This talk is about the molybdate transport system substrate-binding protein from Alphaproteobacteria and a nanobody designed against it, both numbered sequentially along the chains shown.

Target: MKVLRLLSGGAAHGLVEQVRPAFEARTGCTLDGVFGAVGAMKARLLSGEPADLLVLSRALIDELALVGHVVAASIRDIGAVPTAVAVRTADAPPALETAGDLRTALRGADEIHFPDPELSTAGVHFAKVMRELGLWEPLADRLRPAPNGATAMSALAASTSARPIGCTQTTEILSTPGIVVAAPLPPGCALATTYTCAVTGHAAAPHEAEALITMLTSDADRSVRRALGFA

Starting nanobody, our first reference: QVQLVESGGGLVQAGGSLRLSCAASGFTSTPLIAHWYRQAPGKEREWVAAIIIFSGITHYADSVKGRFTISRDNAKNTVYLQMNSLKPEDTAVYYCNVLALSATATLKFYWGQGTQVTVSA

Computed backbone of the complex, before any changes:
Amino acid sequence: MKVLRLLSGGAAHGLVEQVRPAFEARTGCTLDGVFGAVGAMKARLLSGEPADLLVLSRALIDELALVGHVVAASIRDIGAVPTAVAVRTADAPPALETAGDLRTALRGADEIHFPDPELSTAGVHFAKVMRELGLWEPLADRLRPAPNGATAMSALAASTSARPIGCTQTTEILSTPGIVVAAPLPPGCALATTYTCAVTGHAAAPHEAEALITMLTSDADRSVRRALGFA
Amino acid sequence: QVQLVESGGGLVQAGGSLRLSCAASGFTSTPLIAHWYRQAPGKEREWVAAIIIFSGITHYADSVKGRFTISRDNAKNTVYLQMNSLKPEDTAVYYCNVLALSATATLKFYWGQGTQVTVSA
């Protein structure tokens, strides 16, 4: 039967799963999604992996549009996701109102979980923040990078150490059992990332891809997207 | 303006029950997570329970697991804490806390003023 192939950042995984039953029922397609770091999804596309639809950061979608890998007219924003600090549900959240508070909380942590510092939007940002705080190298043996945010949060949730802490996109924190958002990143450290859909330039199912874009971006479902963490 | 108003506190004998309510109003941002915290005199504020507003997924501190239940009624913009099998060590001021997302992708915590729960031996 028809298959729609999606390469997507992990931050949108929960929203895609929310929409999947209605999409499959309406179109008769099976949605075959791969979710992970946006840089990894981009690399899979560029290596020739077939895909009909992308969900990546706006910056990466714009980059791909400049070189002709996406249908420019199909580009639609889903919404913006803030990067946030996570702790296990039973742990007391540290003070996180200032950059100094964040520095203190990270110095007190025995494990620091975050997504890929080269391929994930949140991972790149968090590594930058850690370097600006002077903590990246001194805390190197406590760093616990993962291939993507969902994997990082699962590792945080499963941690048996005394004071683990994590950082990734709010949508990935909200979708992971056993952890909660402890706080936003403080002023001067904050990031919000716009996630964006586009049909690939050689989609085998371009009409079905447009149907999914409509479901992911419609004004009628704005409150659902907001509730899942997309502003 | 945003308001969180707790109610339902009071005096109860050990083994009894109370139901706390947190009524939310004035939000232009989207509530994502509601929490209950508590603070006994001379002690640090302690997290008690959380609920993810959209999914209804709940989380509990070990000290209250099995005795307390957090829930919400999204139509009434109200979060509840059902407290059963209360113990004297549950005596505290209980605070409602909500993490909300603005239209500009800013996360902010909002706190209620608290409601007193006193559990007598």

Every structure and every binding effect described here is computed by structure-based prediction; none has been measured.

### Step 1: S55T

We begin in the second binding loop, CDR2. Ser55 of the binder has no steady contact with the target, and the mutation S55T swaps it for a slightly larger residue that keeps the hydroxyl group.

The modelled interface deteriorates badly, so the reference stays as it is. With Thr55 the prediction no longer settles on a trustworthy placement, which leaves no new contacts to read. Nor do the old ones explain so large a loss.

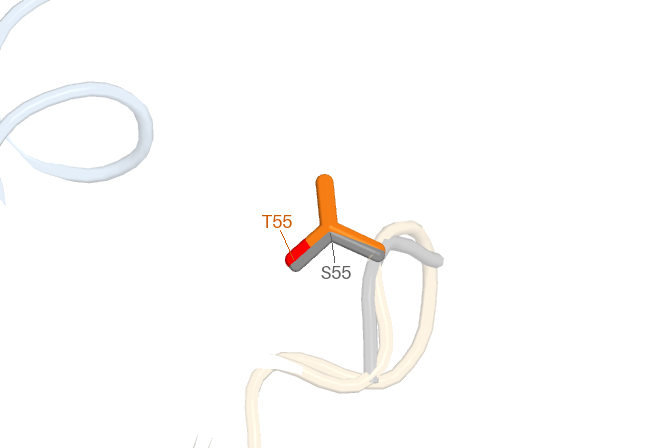
S55T laid onto the reference's pose, with the old side chain in gray and the new one in orange; no target residue is close enough to be drawn. Only one of the repeated predictions is pictured each time, with dashes for its possible hydrogen bonds; the description keeps to bonds found in a majority of the models.

### Step 2: L107Y

Now to CDR3, the third loop. The binder's Leu107 sits against two target prolines, Pro82 and Pro184. L107Y puts a larger aromatic ring there, with a hydroxyl group at its end.

This mutation is predicted to impair binding severely, and the reference is kept. No reliable arrangement emerges for Tyr107. A likely reason is that the bulkier, more polar side chain suits this greasy spot poorly.

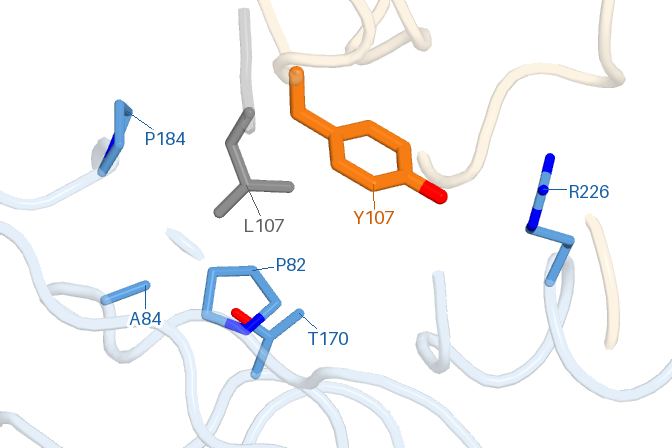
L107Y laid onto the reference's pose, with target residues Pro82, Ala84, Thr170, Pro184 and Arg226.

### Step 3: L107T

The same leucine, still resting on Pro82 and Pro184, is tried as threonine: smaller this time, and again carrying a hydroxyl.

Predicted binding is greatly reduced, and we stay with the reference. Once more the model finds no dependable pose. Tyrosine is larger than leucine and threonine smaller, but both are more polar, so the site probably favors a purely greasy side chain.

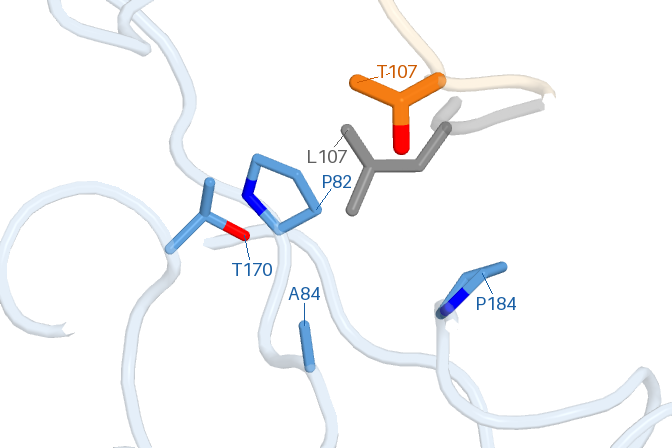
L107T laid onto the reference's pose, with target residues Pro82, Ala84, Thr170 and Pro184.

### Step 4: I57E

Back in CDR2, the binder's Ile57 makes no steady contact with the target. I57E replaces a greasy side chain with a negatively charged one.

Predicted binding is essentially unchanged, so the mutation is not carried forward. Glu57 only grazes the target's Pro177. The position seems to lie at the margin of the interface, where even a change of charge matters little.

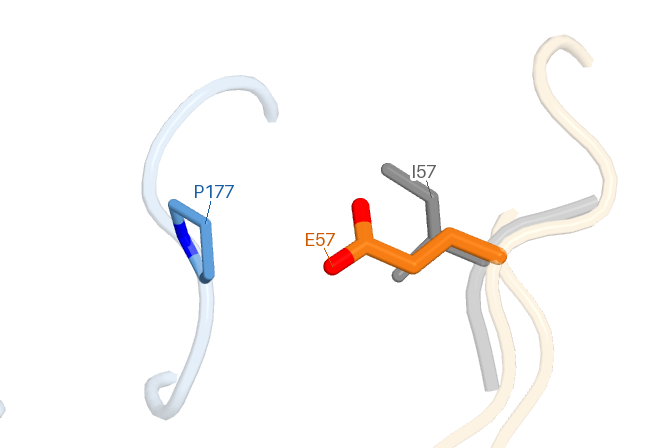
I57E, with target residue Pro177.

### Step 5: A105M

Ala105, in CDR3, rests its small side chain on the target's Ala80. A105M offers a much longer, still greasy one.

The variant is predicted to bind far more weakly, and the reference stands. The prediction gives no confident position for Met105. Since the greasy character is kept, the added size is the natural suspect: there may be no room for it.

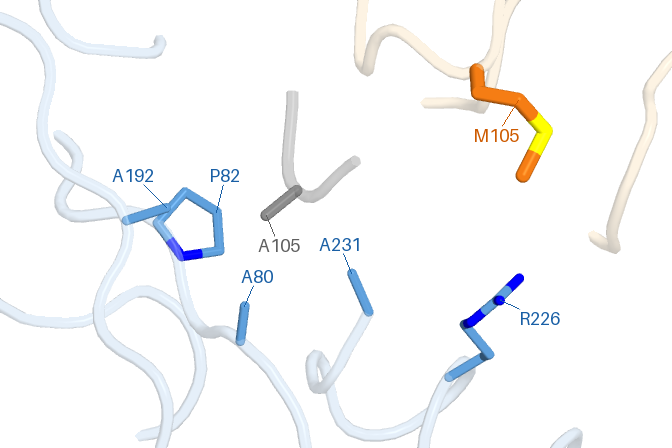
A105M laid onto the reference's pose, with target residues Ala80, Pro82, Ala192, Arg226 and Ala231.

### Step 6: F109P

Near the end of CDR3, the binder's Phe109 lies against Ala182 and Ala183 of the target. F109P trades the aromatic ring for a compact proline.

Predicted binding comes out about level, and the reference does not change. Pro109 merely brushes Pro184. Elsewhere, the binder's Leu32 gains contact with Gly229 while its Ile33 loses Val181. Small rearrangements like these may offset the missing ring.

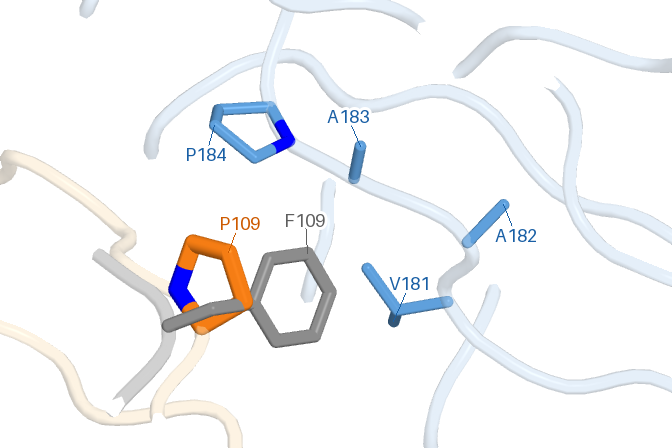
F109P, with target residues Val181, Ala182, Ala183 and Pro184.

### Step 7: L99G

Leu99, at the start of CDR3, presses on the target's Val181. L99G removes the side chain altogether.

This one is predicted to diminish binding, a plain loss, and the reference remains. Gly99 has no steady contact. Around it, the binder's Leu32 picks up Gly229, Ile33 moves from Val181 to Val180, and Tyr37 reaches Pro93, while Leu107 lets go of Pro82. The new contacts apparently don't make up for the greasy ones given up.

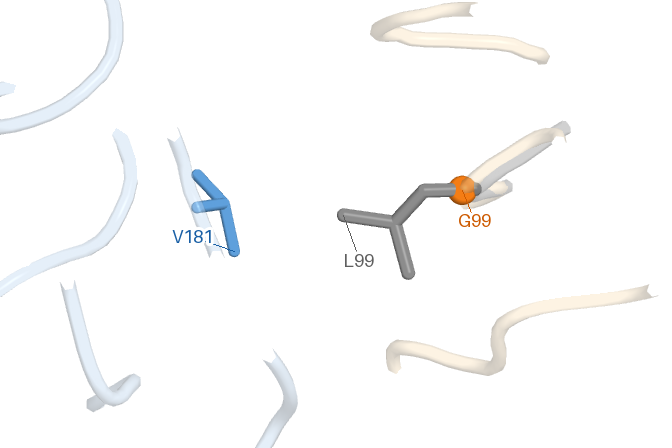
L99G, with target residue Val181.

### Step 8: L101T

Further along CDR3, the binder's Leu101 touches three target residues: Pro82, Gly229 and Ala231. L101T makes the side chain shorter and more polar.

The modelled interface deteriorates sharply, leaving the reference in place. No credible pose comes back, so we can't say what Thr101 would touch. Losing greasy surface at a residue with this many contacts is a plausible cause.

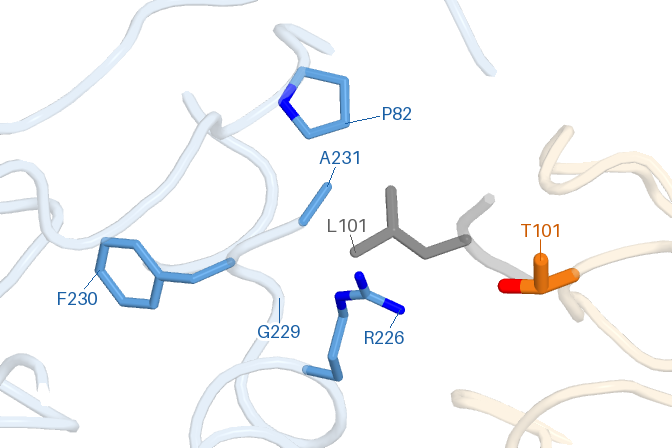
L101T laid onto the reference's pose, with target residues Pro82, Arg226, Gly229, Phe230 and Ala231.

### Step 9: L101Q

Leu101 again, with the same three neighbors, Pro82, Gly229 and Ala231. L101Q restores the length but ends in a polar amide.

Again the mutation is predicted to weaken binding by a wide margin, and the reference holds. The placement is as uncertain as it was for threonine. Because a long polar residue fares as badly as a short one, polarity looks like the shared problem.

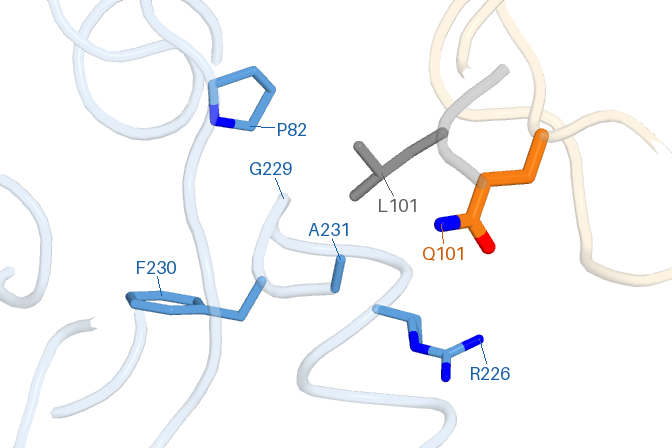
L101Q laid onto the reference's pose, with target residues Pro82, Arg226, Gly229, Phe230 and Ala231.

### Step 10: S102D

Next door in CDR3, the binder's Ser102 just reaches the target's Ala231. S102D introduces a negative charge.

It is predicted to bind more tightly, by a clear margin, and S102D becomes part of the new reference. The direct contact hardly changes: Asp102 still only skims Ala231. The target's positively charged Arg226 is also in this region, so a mild attraction between opposite charges may contribute.

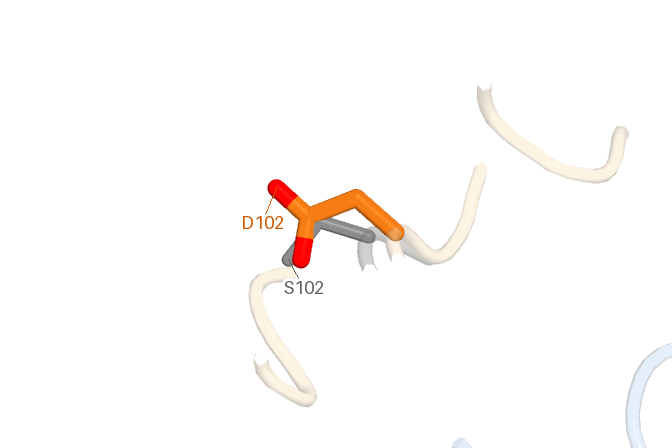
S102D; no target residue is close enough to be drawn.

### Step 11: F109W

We return to Phe109, which lies on the target's Ala182 and Ala183. F109W keeps the aromatic character but enlarges the ring system.

Predicted binding is reduced drastically, and the reference carrying Asp102 stays. Trp109 gets no settled pose. Compact proline was tolerated here, in the earlier background, so excess bulk is the likelier difficulty.

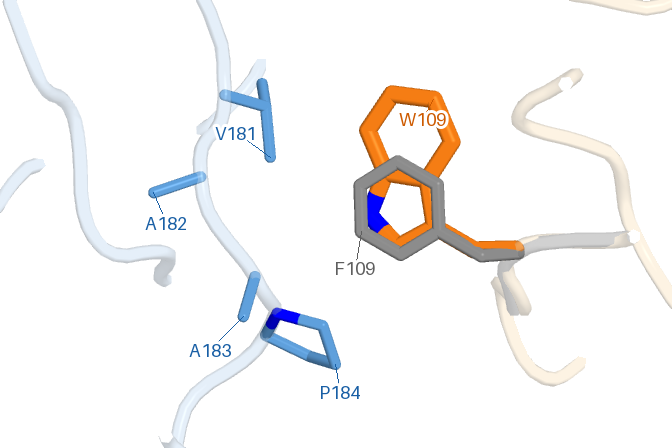
F109W laid onto the reference's pose, with target residues Val181, Ala182, Ala183 and Pro184.

### Step 12: A105E

Ala105, the small residue on the target's Ala80, is tested with a long, charged replacement: A105E.

The mutation is predicted to harm binding heavily, so the reference is unchanged. Here too the model can't place the binder with confidence. Methionine and glutamate differ in charge but are both far larger than alanine, which again points to limited space.

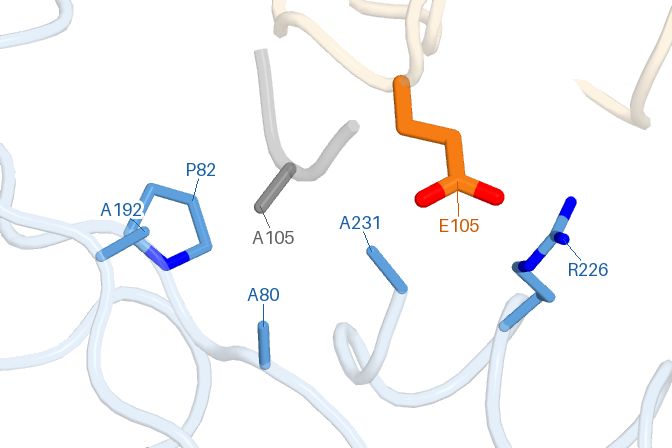
A105E laid onto the reference's pose, with target residues Ala80, Pro82, Ala192, Arg226 and Ala231.

### Step 13: K108H

Lys108 lies in CDR3 between two residues that do touch the target, yet makes no steady contact itself. K108H replaces its long, positively charged chain with an imidazole ring.

The modelled interface improves clearly, and the reference now carries both Asp102 and His108. His108 has no steady target contact either, so the contacts do not explain the gain.

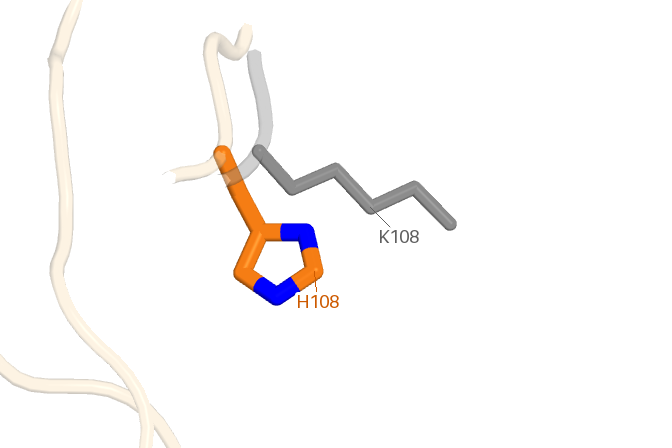
K108H; no target residue is close enough to be drawn.

### Step 14: F54S

In CDR2, the binder's Phe54 spreads over four target residues: Gln18, Val224, Ala227 and Leu228. F54S leaves a small hydroxyl-bearing side chain.

The variant is predicted to be a much weaker binder, and the reference is retained. Ser54 keeps only Ala227. Losing a large greasy ring, and most of the contacts that came with it, is a reasonable explanation.

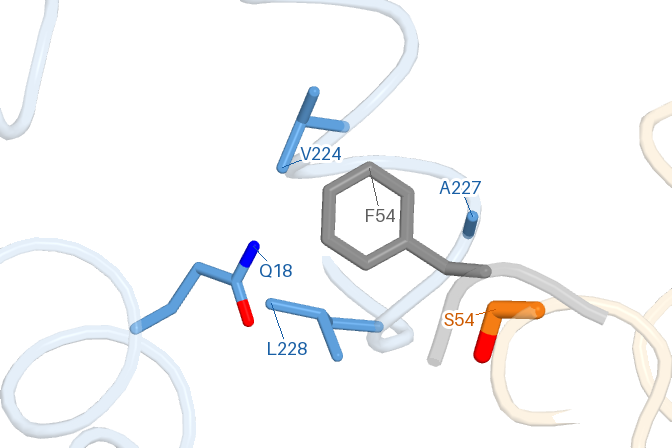
F54S, with target residues Gln18, Val224, Ala227 and Leu228.

### Step 15: D102S

Asp102 now lightly touches both Arg226 and Ala231 of the target. D102S puts the original serine back, this time alongside His108.

Predicted binding is diminished, a plain drop, and Asp102 stays in the reference. Ser102 keeps the faint touch on Ala231 but loses the one on Arg226. That fits the idea that a negative charge near this arginine helps.

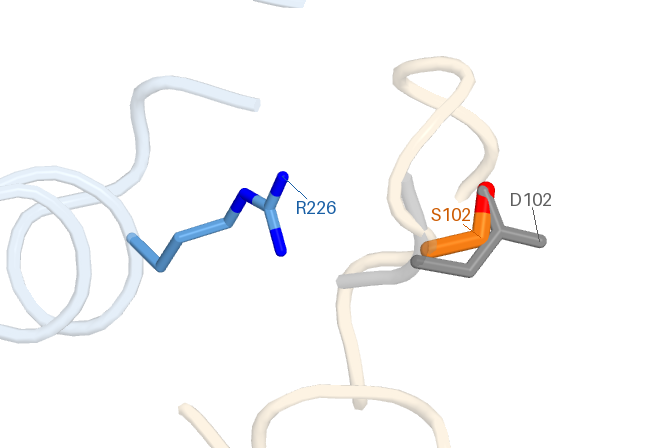
D102S, with target residue Arg226.

### Step 16: I33E

In CDR1, the first loop, Ile33 of the current reference only lightly meets the target's Leu174. I33E exchanges a greasy side chain for a negatively charged one.

It is predicted to boost binding by a large margin, and Glu33 joins Asp102 and His108 in the reference. Glu33 settles against Leu174, Val180 and Val181, and its side chain hydrogen-bonds to the backbone of Val181. The binder's His59 also gains contact with Gly178. The new hydrogen bond probably accounts for part of the gain.

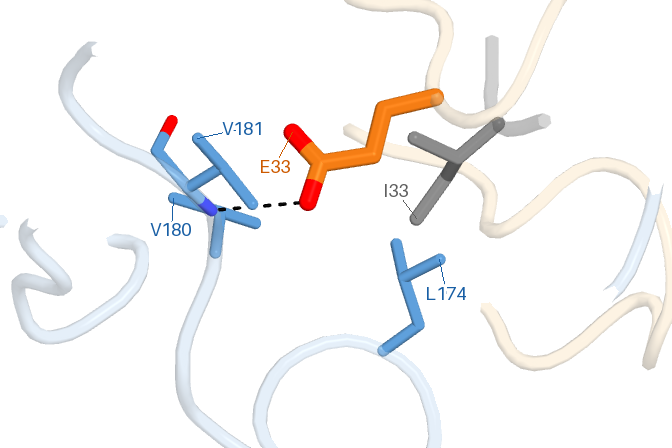
I33E, with target residues Leu174, Val180 and Val181.

### Step 17: A103L

Ala103, in CDR3, makes slight contact with the target's Arg226 and Ala231. A103L supplies a larger greasy side chain.

Predicted binding stays about the same, so alanine remains. Leu103 leans more firmly on Arg226 but no longer reaches Ala231. Extra greasy contact with a charged residue seems to bring little here.

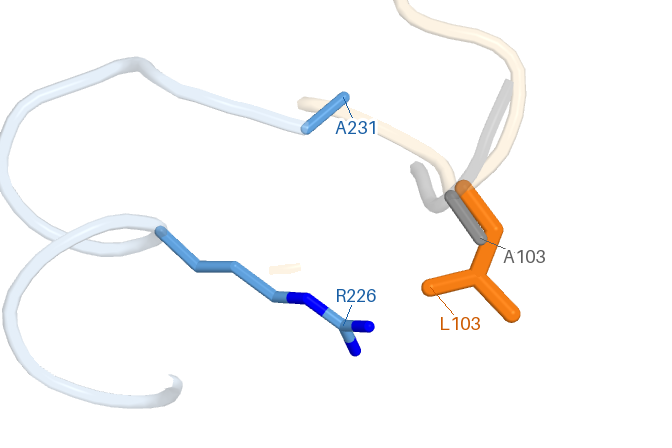
A103L, with target residues Arg226 and Ala231.

### The final design

The last reference is the best design overall. It combines I33E, S102D and K108H, and is predicted to bind far more tightly than the starting nanobody.

Final nanobody: QVQLVESGGGLVQAGGSLRLSCAASGFTSTPLEAHWYRQAPGKEREWVAAIIIFSGITHYADSVKGRFTISRDNAKNTVYLQMNSLKPEDTAVYYCNVLALDATATLHFYWGQGTQVTVSA

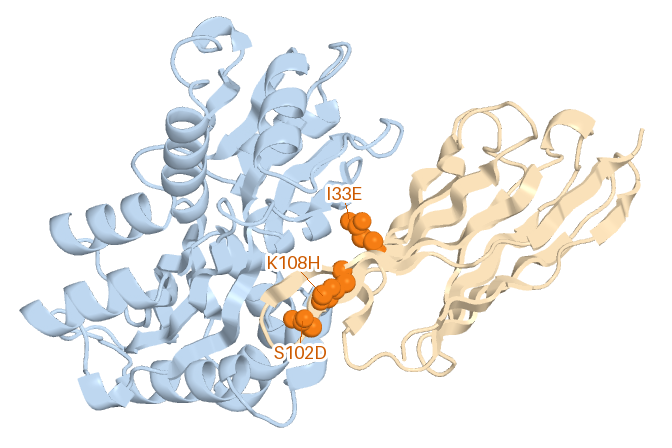
The whole final complex, with the target in pale blue, the binder in pale orange, and the side chains that differ from the start as orange spheres.

### What this target wants from a binder

The predictions favor a largely greasy binding surface with a few well-placed polar groups. In CDR3, Leu101 and Leu107 should stay greasy: both polar replacements tried at each are heavily penalized. Leu99 also earns its place, since removing its side chain costs binding. In CDR2, the large ring of Phe54 is favored over a small polar residue.

Size matters too. Position 105 favors alanine over two much larger residues, and position 109 accepts phenylalanine or proline but not bulkier tryptophan.

Polar groups pay off in specific places. Glutamate at 33 is favored where it can hydrogen-bond to the backbone of Val181, and aspartate at 102 beats serine in both comparisons, perhaps because of Arg226. Histidine at 108 is preferred to lysine for reasons the contacts don't reveal.

Positions 57 and 103 tolerate the one change tried at each, so they promise less. Ser55 is best left alone: even a modest change there is predicted to be costly, despite its lack of steady contact.